The target is a Rieske protein from Fluviicola sp., a member of a family that carries a two-iron, two-sulfur cluster.

Its sequence is: MDLDRRAFIRKSCLACASIAGIGVLSTLVQSCSPLVSLKVTPEQGFLNVPLSHFTETNKLVLLKNYEALDFDIAVVQLAGNQYKAFQMQCTHVANNPLVATKNGFFCNTHGSAFGFDGQVTNSPAKRPLKEYQLEITSEIIKVKL

The starting minibinder is: NIEEMIAMVREMIGEVRQKMYQIQQIIDETEDPEGRRRLERALRFYQELFAFLRAILRRLKAQ

Predicted structure:
């Protein structure tokens, strides 16, 4: 998408969010930059994630399970086709969820931030994100719970 | 019954998290300071709602 189209889409997303309030945000996010989320079911202690979800334009997949997970799991593709999986839970205050940003993960409560490698980039958090072990095959990532 | 209430609260928690993700994506694309401040206030509201729903869920599960 060229620069003029990006500017138009960005301005349109802002105007809609300002006027229409929260109820329209889900349609705006769909138009601007949809976040890939998968509903997953544990199989023998693993969550299975197809590698096909990772593309040139998508390096992050959120794993969701309302019963098995108190917090979502973010699976990220890093340089060199390295993969890591993190619990979307702030390490400063235990009941606080994270959101994904352009630079990593963010906790809105006190401003703790983490890079896509799970390391702290802004206090008050002092510990990196909980990381899950991975088993990677030719077609899937298995996240060990 | 209690199991139905637990399932409903879990679903609400999931929806609140999805809204938080979506709001942050828009914040990342917003350069106007006033627009960013309004969106950050909305994000704080959903964060507080998330914490409230988790407290409810814990009490329901303790029964």
């Amino acid at each position: 998408m060229d620069l003029d189209r990006r500017a138009f889409i960005r301005k349109s997303c802002l105007a809609c969010a300002s006027i229409a309030g929260i109820g329209v945000l889900s349609t705006l996010v769909q138009s601007c930059s949809p976040l890939v989320s998968l509903k997953v079911t544990p199989e023998q202690g693993f969550l299975n994630v197809p590698l096909s979800h990772f593309t040139e334009t998508n390096k992050l997949v959120l794993l969701k399970n309302y019963e098995a997970l108190d917090f979502d799991i973010a699976v990220v593709q890093l340089a060199g086709n390295q993969y890591k999986a993190f619990q979307m839970q702030c390490t400063h205050v235990a009941n606080n969820p994270l959101v994904a940003t352009k630079n990593g993960f963010f906790c809105n409560t006190h401003g703790s931030a983490f890079g896509f490698d799970g390391q702290v980039t802004n206090s008050p958090a002092k510990r990196p994100l909980k990381e899950y072990q991975l088993e990677i095959t030719s077609e899937i990532i298995k996240v060990k719970l | 019954n209690i199991e139905e209430m637990i399932a409903m609260v879990r679903e609400m928690i999931g929806e609140v998290r999805q809204k938080m993700y979506q709001i942050q994506q828009i914040i990342d694309e917003t350069e106007d300071p006033e627009g960013r401040r309004r969106l950050e206030r909305a994000l704080r509201f959903y964060q507080e709602l998330f914490a409230f729903l988790r407290a409810i869920l814990r009490r329901l599960k303790a029964q």

The site is mostly loops and short strands. The target's L35, L62, F71, P97 and V99 offer hydrophobic surface, with Y66, E67, D70 and D72 toward one end and T101, K102 and N108 toward the other. The binder lays two helices across it.

All the structures and binding verdicts here are predictions, and none has been checked by experiment. Each variant makes one swap in the working design, the best so far, and is compared with it.

Is G14A likely to raise affinity, lower it or leave it alone? It is predicted to lower it. G14, in the binder's first helix, just grazes the target's Y66, and with alanine the complex cannot be modelled reliably. Even a methyl group may crowd this spot.

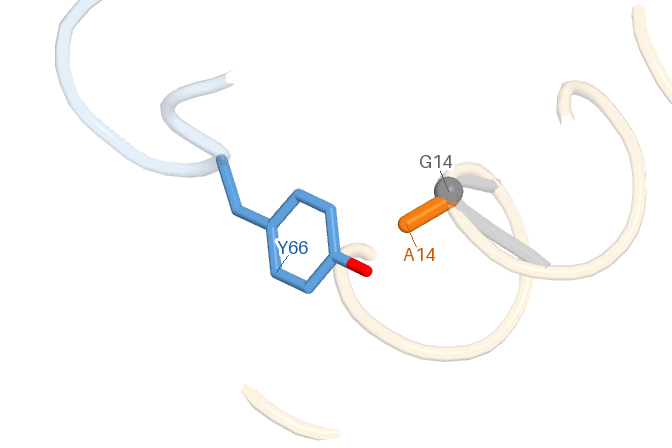
G14A on the earlier pose beside the target's Y66, with the old side chain gray, the new one orange and target residues blue. These views use one predicted model apiece and draw its polar contacts as dashes; the text goes by what most predictions agree on, which may be fewer bonds.

Good or bad for binding: D28A? Bad, by prediction. The first helix's D28 rests against the target's T101 and hydrogen-bonds to the backbone of K102. Alanine's side chain cannot make that bond, which may be why no dependable pose emerges.

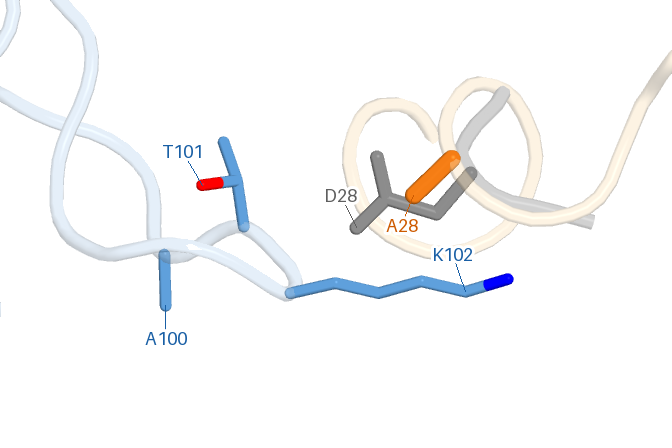
D28A on the earlier pose, with the target's A100, T101 and K102.

How does R10K fare against the working design? It fares worse in the model. R10, early in the first helix, lies against the target's Y66 and E67. Lysine keeps the charge, yet the binder's placement becomes uncertain, so positive charge alone seems insufficient here.

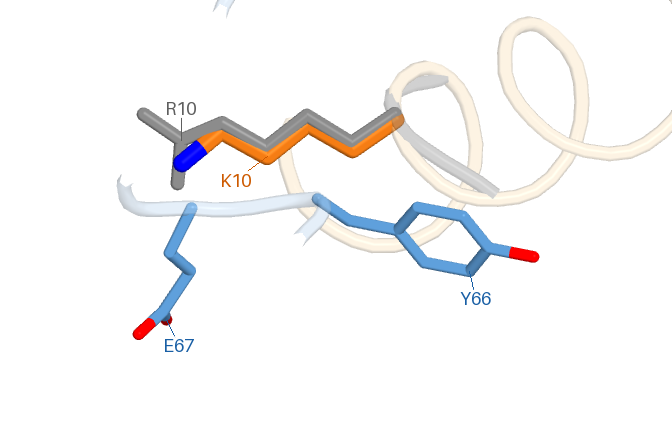
R10K on the earlier pose, near the target's Y66 and E67.

Where would you place M20A: affinity-enhancing, reducing or neutral? It is predicted to be affinity-reducing. M20 reaches from the first helix onto the target's P97 and V99, and the alanine variant has no trustworthy pose. A lone methyl probably leaves that hydrophobic patch uncovered.

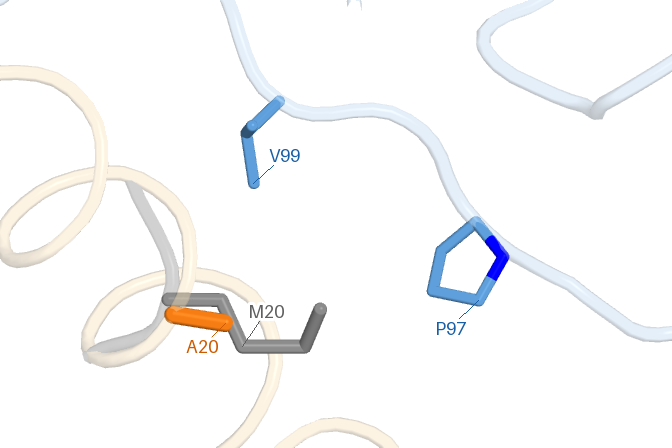
M20A on the earlier pose, facing the target's P97 and V99.

Does I23Y help or hurt? It is expected to hurt binding. I23, in the first helix, has no lasting contact with the target, and with tyrosine the docking is unresolved. The contacts offer no explanation, though a bulky ring could disturb the binder's own packing.

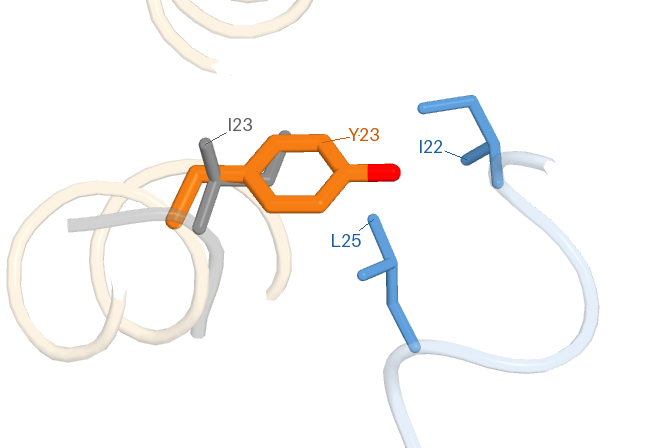
I23Y on the earlier pose, with the target's I22 and L25.

How does R44Q compare? It fares better in the prediction. R44, in the second helix, only brushes the target's N108, whereas glutamine hydrogen-bonds to it. Two amides can pair well, since each both donates and accepts. Q44 joins the working design.

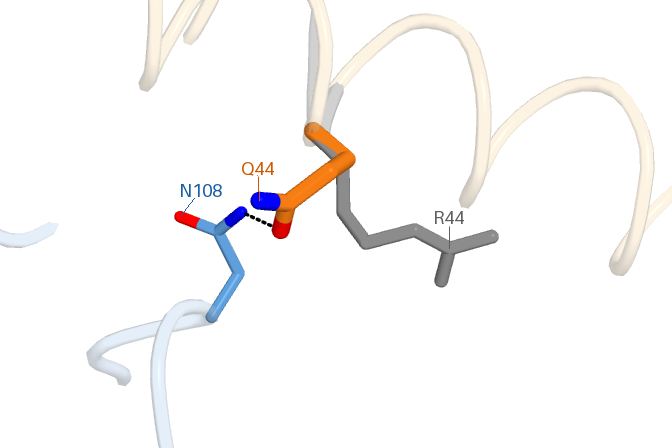
R44Q beside the target's N108, with the old binder laid onto the new pose.

Should G14F strengthen binding, weaken it or do neither? It is predicted to weaken it. A ring in place of glycine might in principle stack with the nearby target Y66, but no reliable pose results. As with alanine, lack of room is a plausible cause.

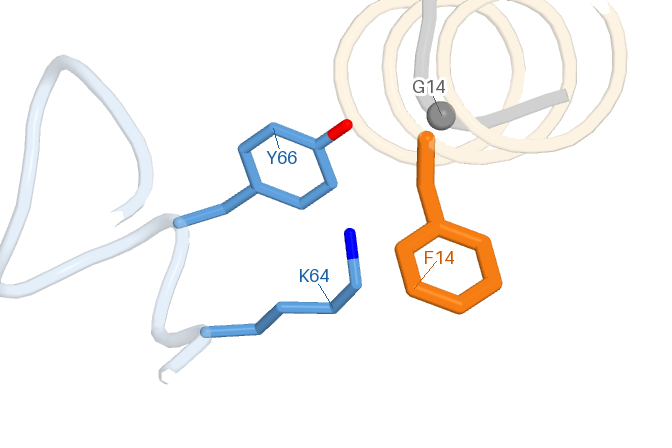
G14F with the target's K64 and Y66.

Is Q25R good for binding, or bad? Neither, as modelled. Although the pose shifts, arginine does what glutamine did from the first helix, hydrogen-bonding to the target's S33 backbone and leaning on L35. Both long polar side chains seem able to fill the role. Q25 stays.

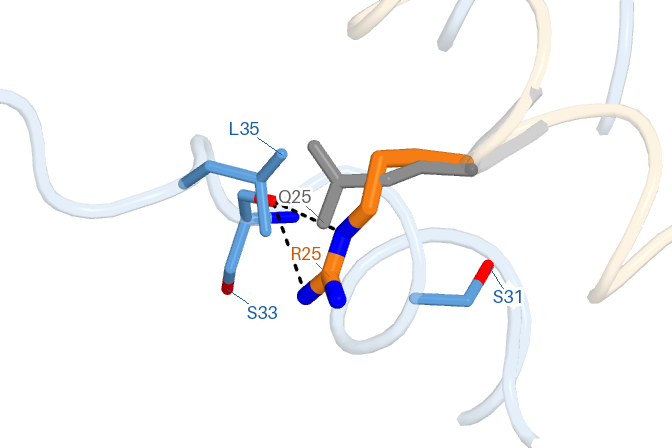
Q25R near the target's S31, S33 and L35, with the old binder laid onto the new pose.

How does A51V do? Its predicted binding is better. A51, in the second helix, makes no persistent contact, while valine reaches the target's N95. The binder also resettles, and its R10 gains a salt bridge to the target's E67. Either the added bulk or the adjusted pose could account for the gain. V51 is carried forward.

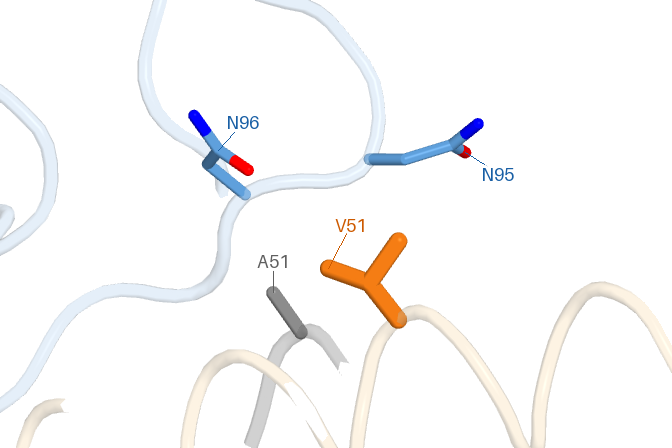
A51V with the target's N95 and N96.

How would you classify R38E? As affinity-neutral, by prediction. Neither side chain at this second-helix position holds a target contact, which may be why reversing the charge matters little. The pose does move: the binder's Q22 meets the target's V29, while R10 loses its salt bridge and Q25 its backbone hydrogen bond. The working design keeps R38.

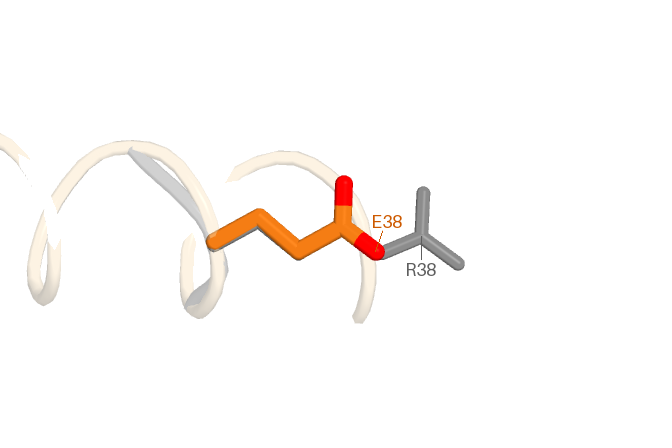
R38E with the old binder laid onto the new pose and no target residue close enough to draw.

Good or bad, then, for L39T? The model says bad for binding. Neither leucine nor threonine engages the target steadily, but the pose shifts and the binder's Q47 comes off the target's P97. Threonine is smaller and less suited to helices, so it may unsettle the second helix that carries both positions.

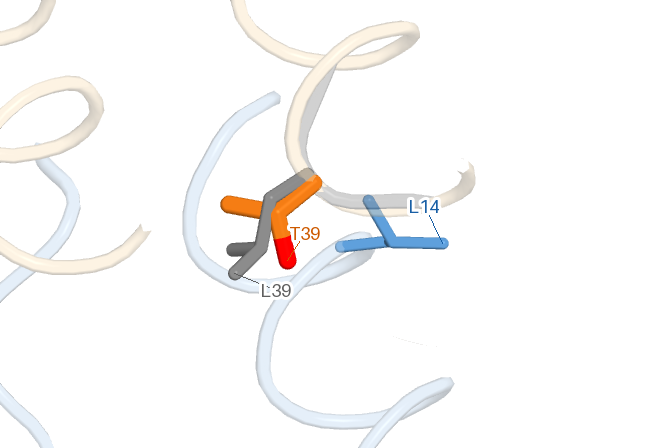
L39T and the target's L14, with the old binder laid onto the new pose.

How does I26M measure up? Its computed binding is about equal. I26, in the first helix, has no regular target partner, while methionine reaches the target's I9, outside the main site. Meanwhile the binder's Q47 loses touch with P97, and the two changes may cancel. I26 is retained.

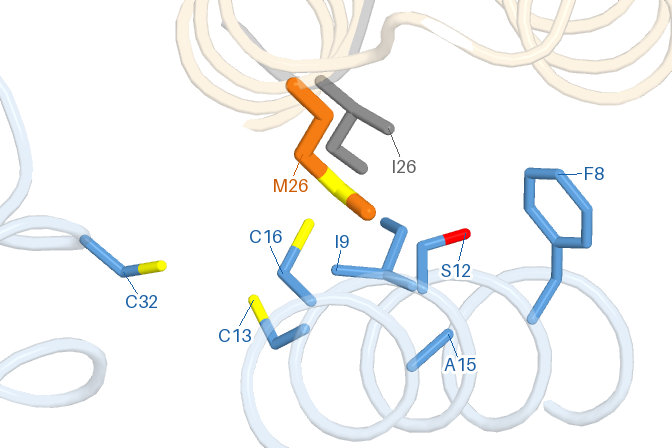
I26M among target residues including F8, I9, S12 and C13.

What does the reverse swap Q44R do to affinity, now that V51 is present? It is predicted to be roughly neutral. Arginine gives up the hydrogen bond to the target's N108 and only skims N108 and T109. In the shifted pose, the binder's R58 bonds to the target's N95, while R10 loses its salt bridge and R17 its bond to the target's D70 backbone. Glutamine's earlier advantage thus seems to depend on context, but Q44 stays.

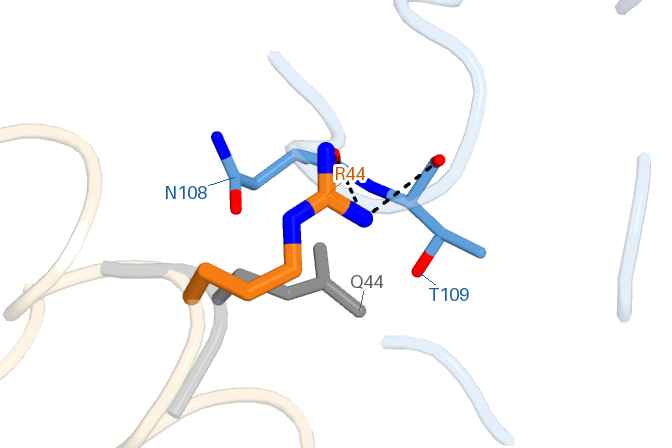
Q44R with the target's N108 and T109.

Is D28H a help or a hindrance? A large hindrance to predicted binding. Aspartate sits against the target's T101 and K102 and bonds to the K102 backbone, while histidine leaves the pose in doubt. A bulkier, largely uncharged ring is probably a poor substitute for that compact carboxylate.

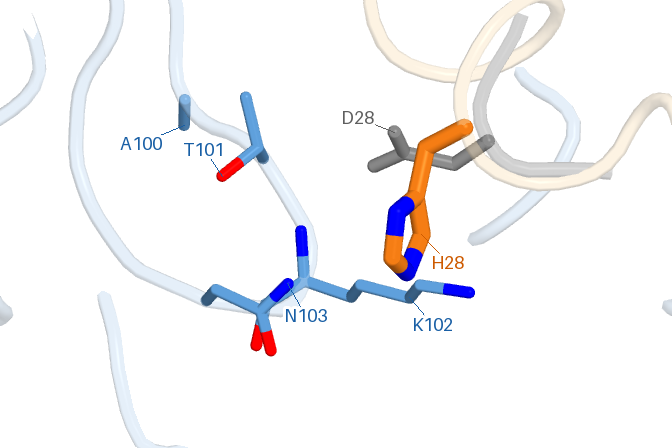
D28H on the earlier pose, with the target's A100 through N103.

How does G14I fare? Far worse, in the prediction. Glycine's light touch on the target's Y66 again gives way to a complex that cannot be placed with confidence. Small, aromatic and branched replacements have all lost, suggesting that this approach to Y66 leaves no space for a side chain.

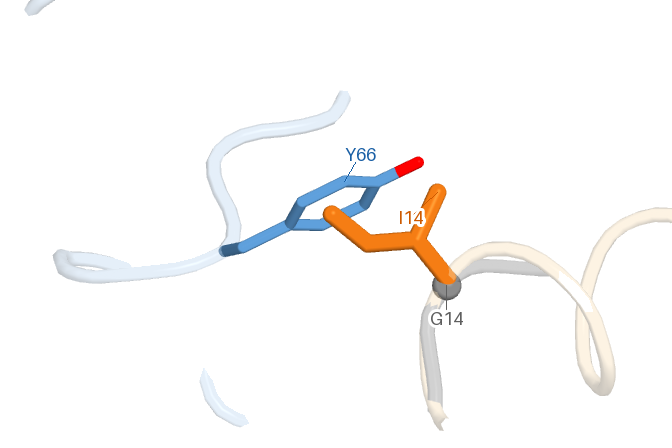
G14I on the earlier pose, beside the target's Y66.

Enhancing, reducing or neutral: which is Y21E? It is predicted to be strongly affinity-reducing. From the first helix, Y21 covers the target's L35, L62 and V99 and hydrogen-bonds to D72. Glutamate keeps the L35 contact and forms a salt bridge with the target's K64, but puts its negative charge close to D72. The pose shifts, parting the binder's Q25 from L35 and breaking Q47's bond to the target's N96. The salt bridge apparently cannot repay the repulsion and lost hydrophobic cover.

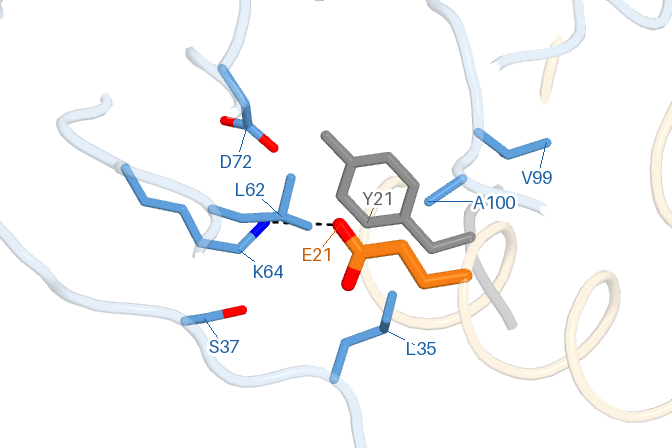
Y21E among target residues including L35, L62, K64, D72 and V99.

Good or bad for binding: R10N? Very good, as computed. Asparagine gives up arginine's salt bridge with the target's E67, but stays against Y66 and hydrogen-bonds to its backbone. The binder moves so that its I6 meets E67 and its I13 and R17 meet Y66. In exchange, R17 loses its D70 backbone bond and its packing against D72, and Q47 leaves the target's N108.

The short amide probably lets the first helix nestle around Y66, which a long lysine would not be expected to allow. N10 enters the working design.

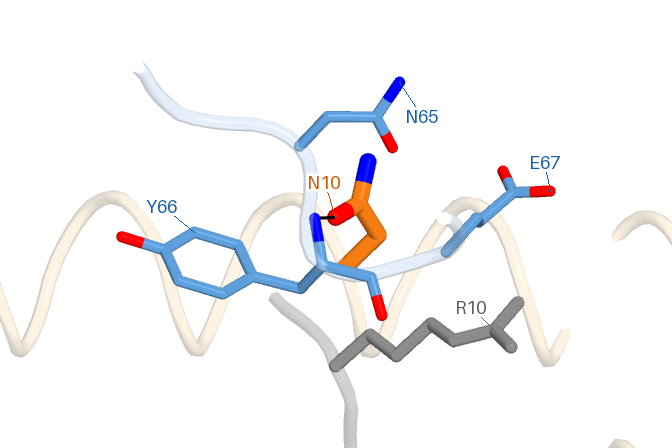
R10N with the target's N65, Y66 and E67.

And how does D28E compare? Its modelled binding is far worse. Glutamate keeps the charge and the bond to the target's K102 backbone, and also touches T101, while the binder's Q47 regains N108. But the pose shifts, and at the other end of the helix I6 leaves the target's E67, I13 leaves Y66, and N10 loses its backbone bond. One extra methylene seems enough to lever those distant contacts apart, so D28 stays.

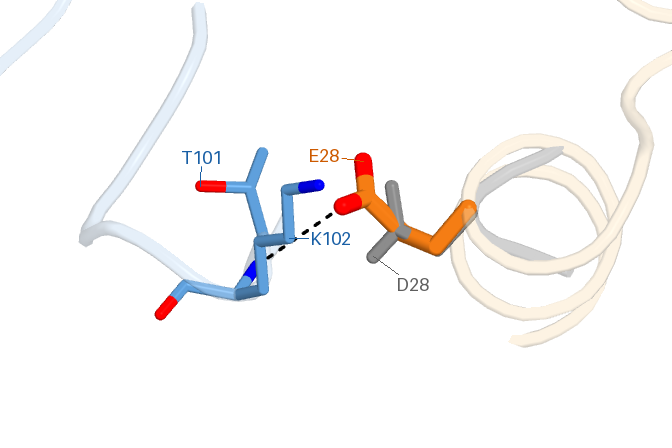
D28E at the target's T101 and K102, with the old binder laid onto the new pose.

The best design overall carries R44Q, A51V and R10N. It is predicted to bind far better than the starting design, and its interface is modelled with confidence.

Its sequence is: NIEEMIAMVNEMIGEVRQKMYQIQQIIDETEDPEGRRRLERALQFYQELFVFLRAILRRLKAQ

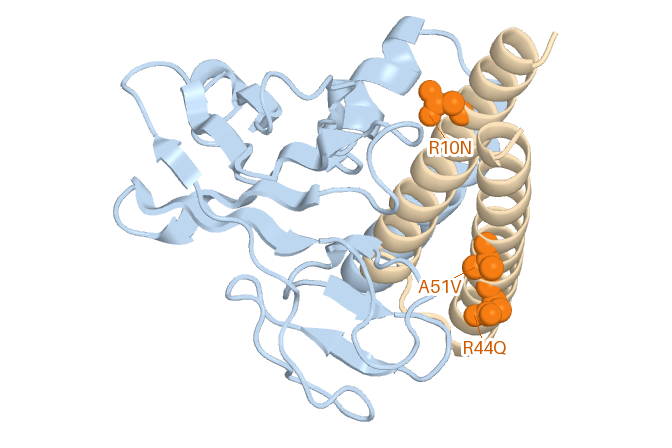
The final complex, with the target pale blue, the binder pale orange and the side chains that differ from the start as orange spheres.

So what does this target want from a binder? Along the first helix, the predictions favor a short amide at position 10 for the target's Y66 backbone, with the binder's I13 and R17 also against Y66, and glycine at 14. They favor a long hydrophobic side chain at 20 over the target's P97 and V99, and tyrosine at 21 to cover L35, L62 and V99 while bonding to D72. Position 25 accepts glutamine or arginine, whereas 28 prefers aspartate, whose length appears to suit the target's K102 backbone.

On the second helix, they favor valine at 51 against the target's N95 and, less consistently, glutamine at 44 for N108. The binder's Q47, F50 and R54 also engage the target around P97, F71 and D70, and R17 forms a salt bridge with D72, though no swap tests these positions.

The predictions argue against adding a side chain at 14, trimming 20 to alanine, placing an acid at 21, or using lysine at 10. They also disfavor tyrosine at 23 and threonine at 39, where the original residues have no steady target contact. Even a swap that keeps its own contacts, such as D28E, can cost others far along the helix.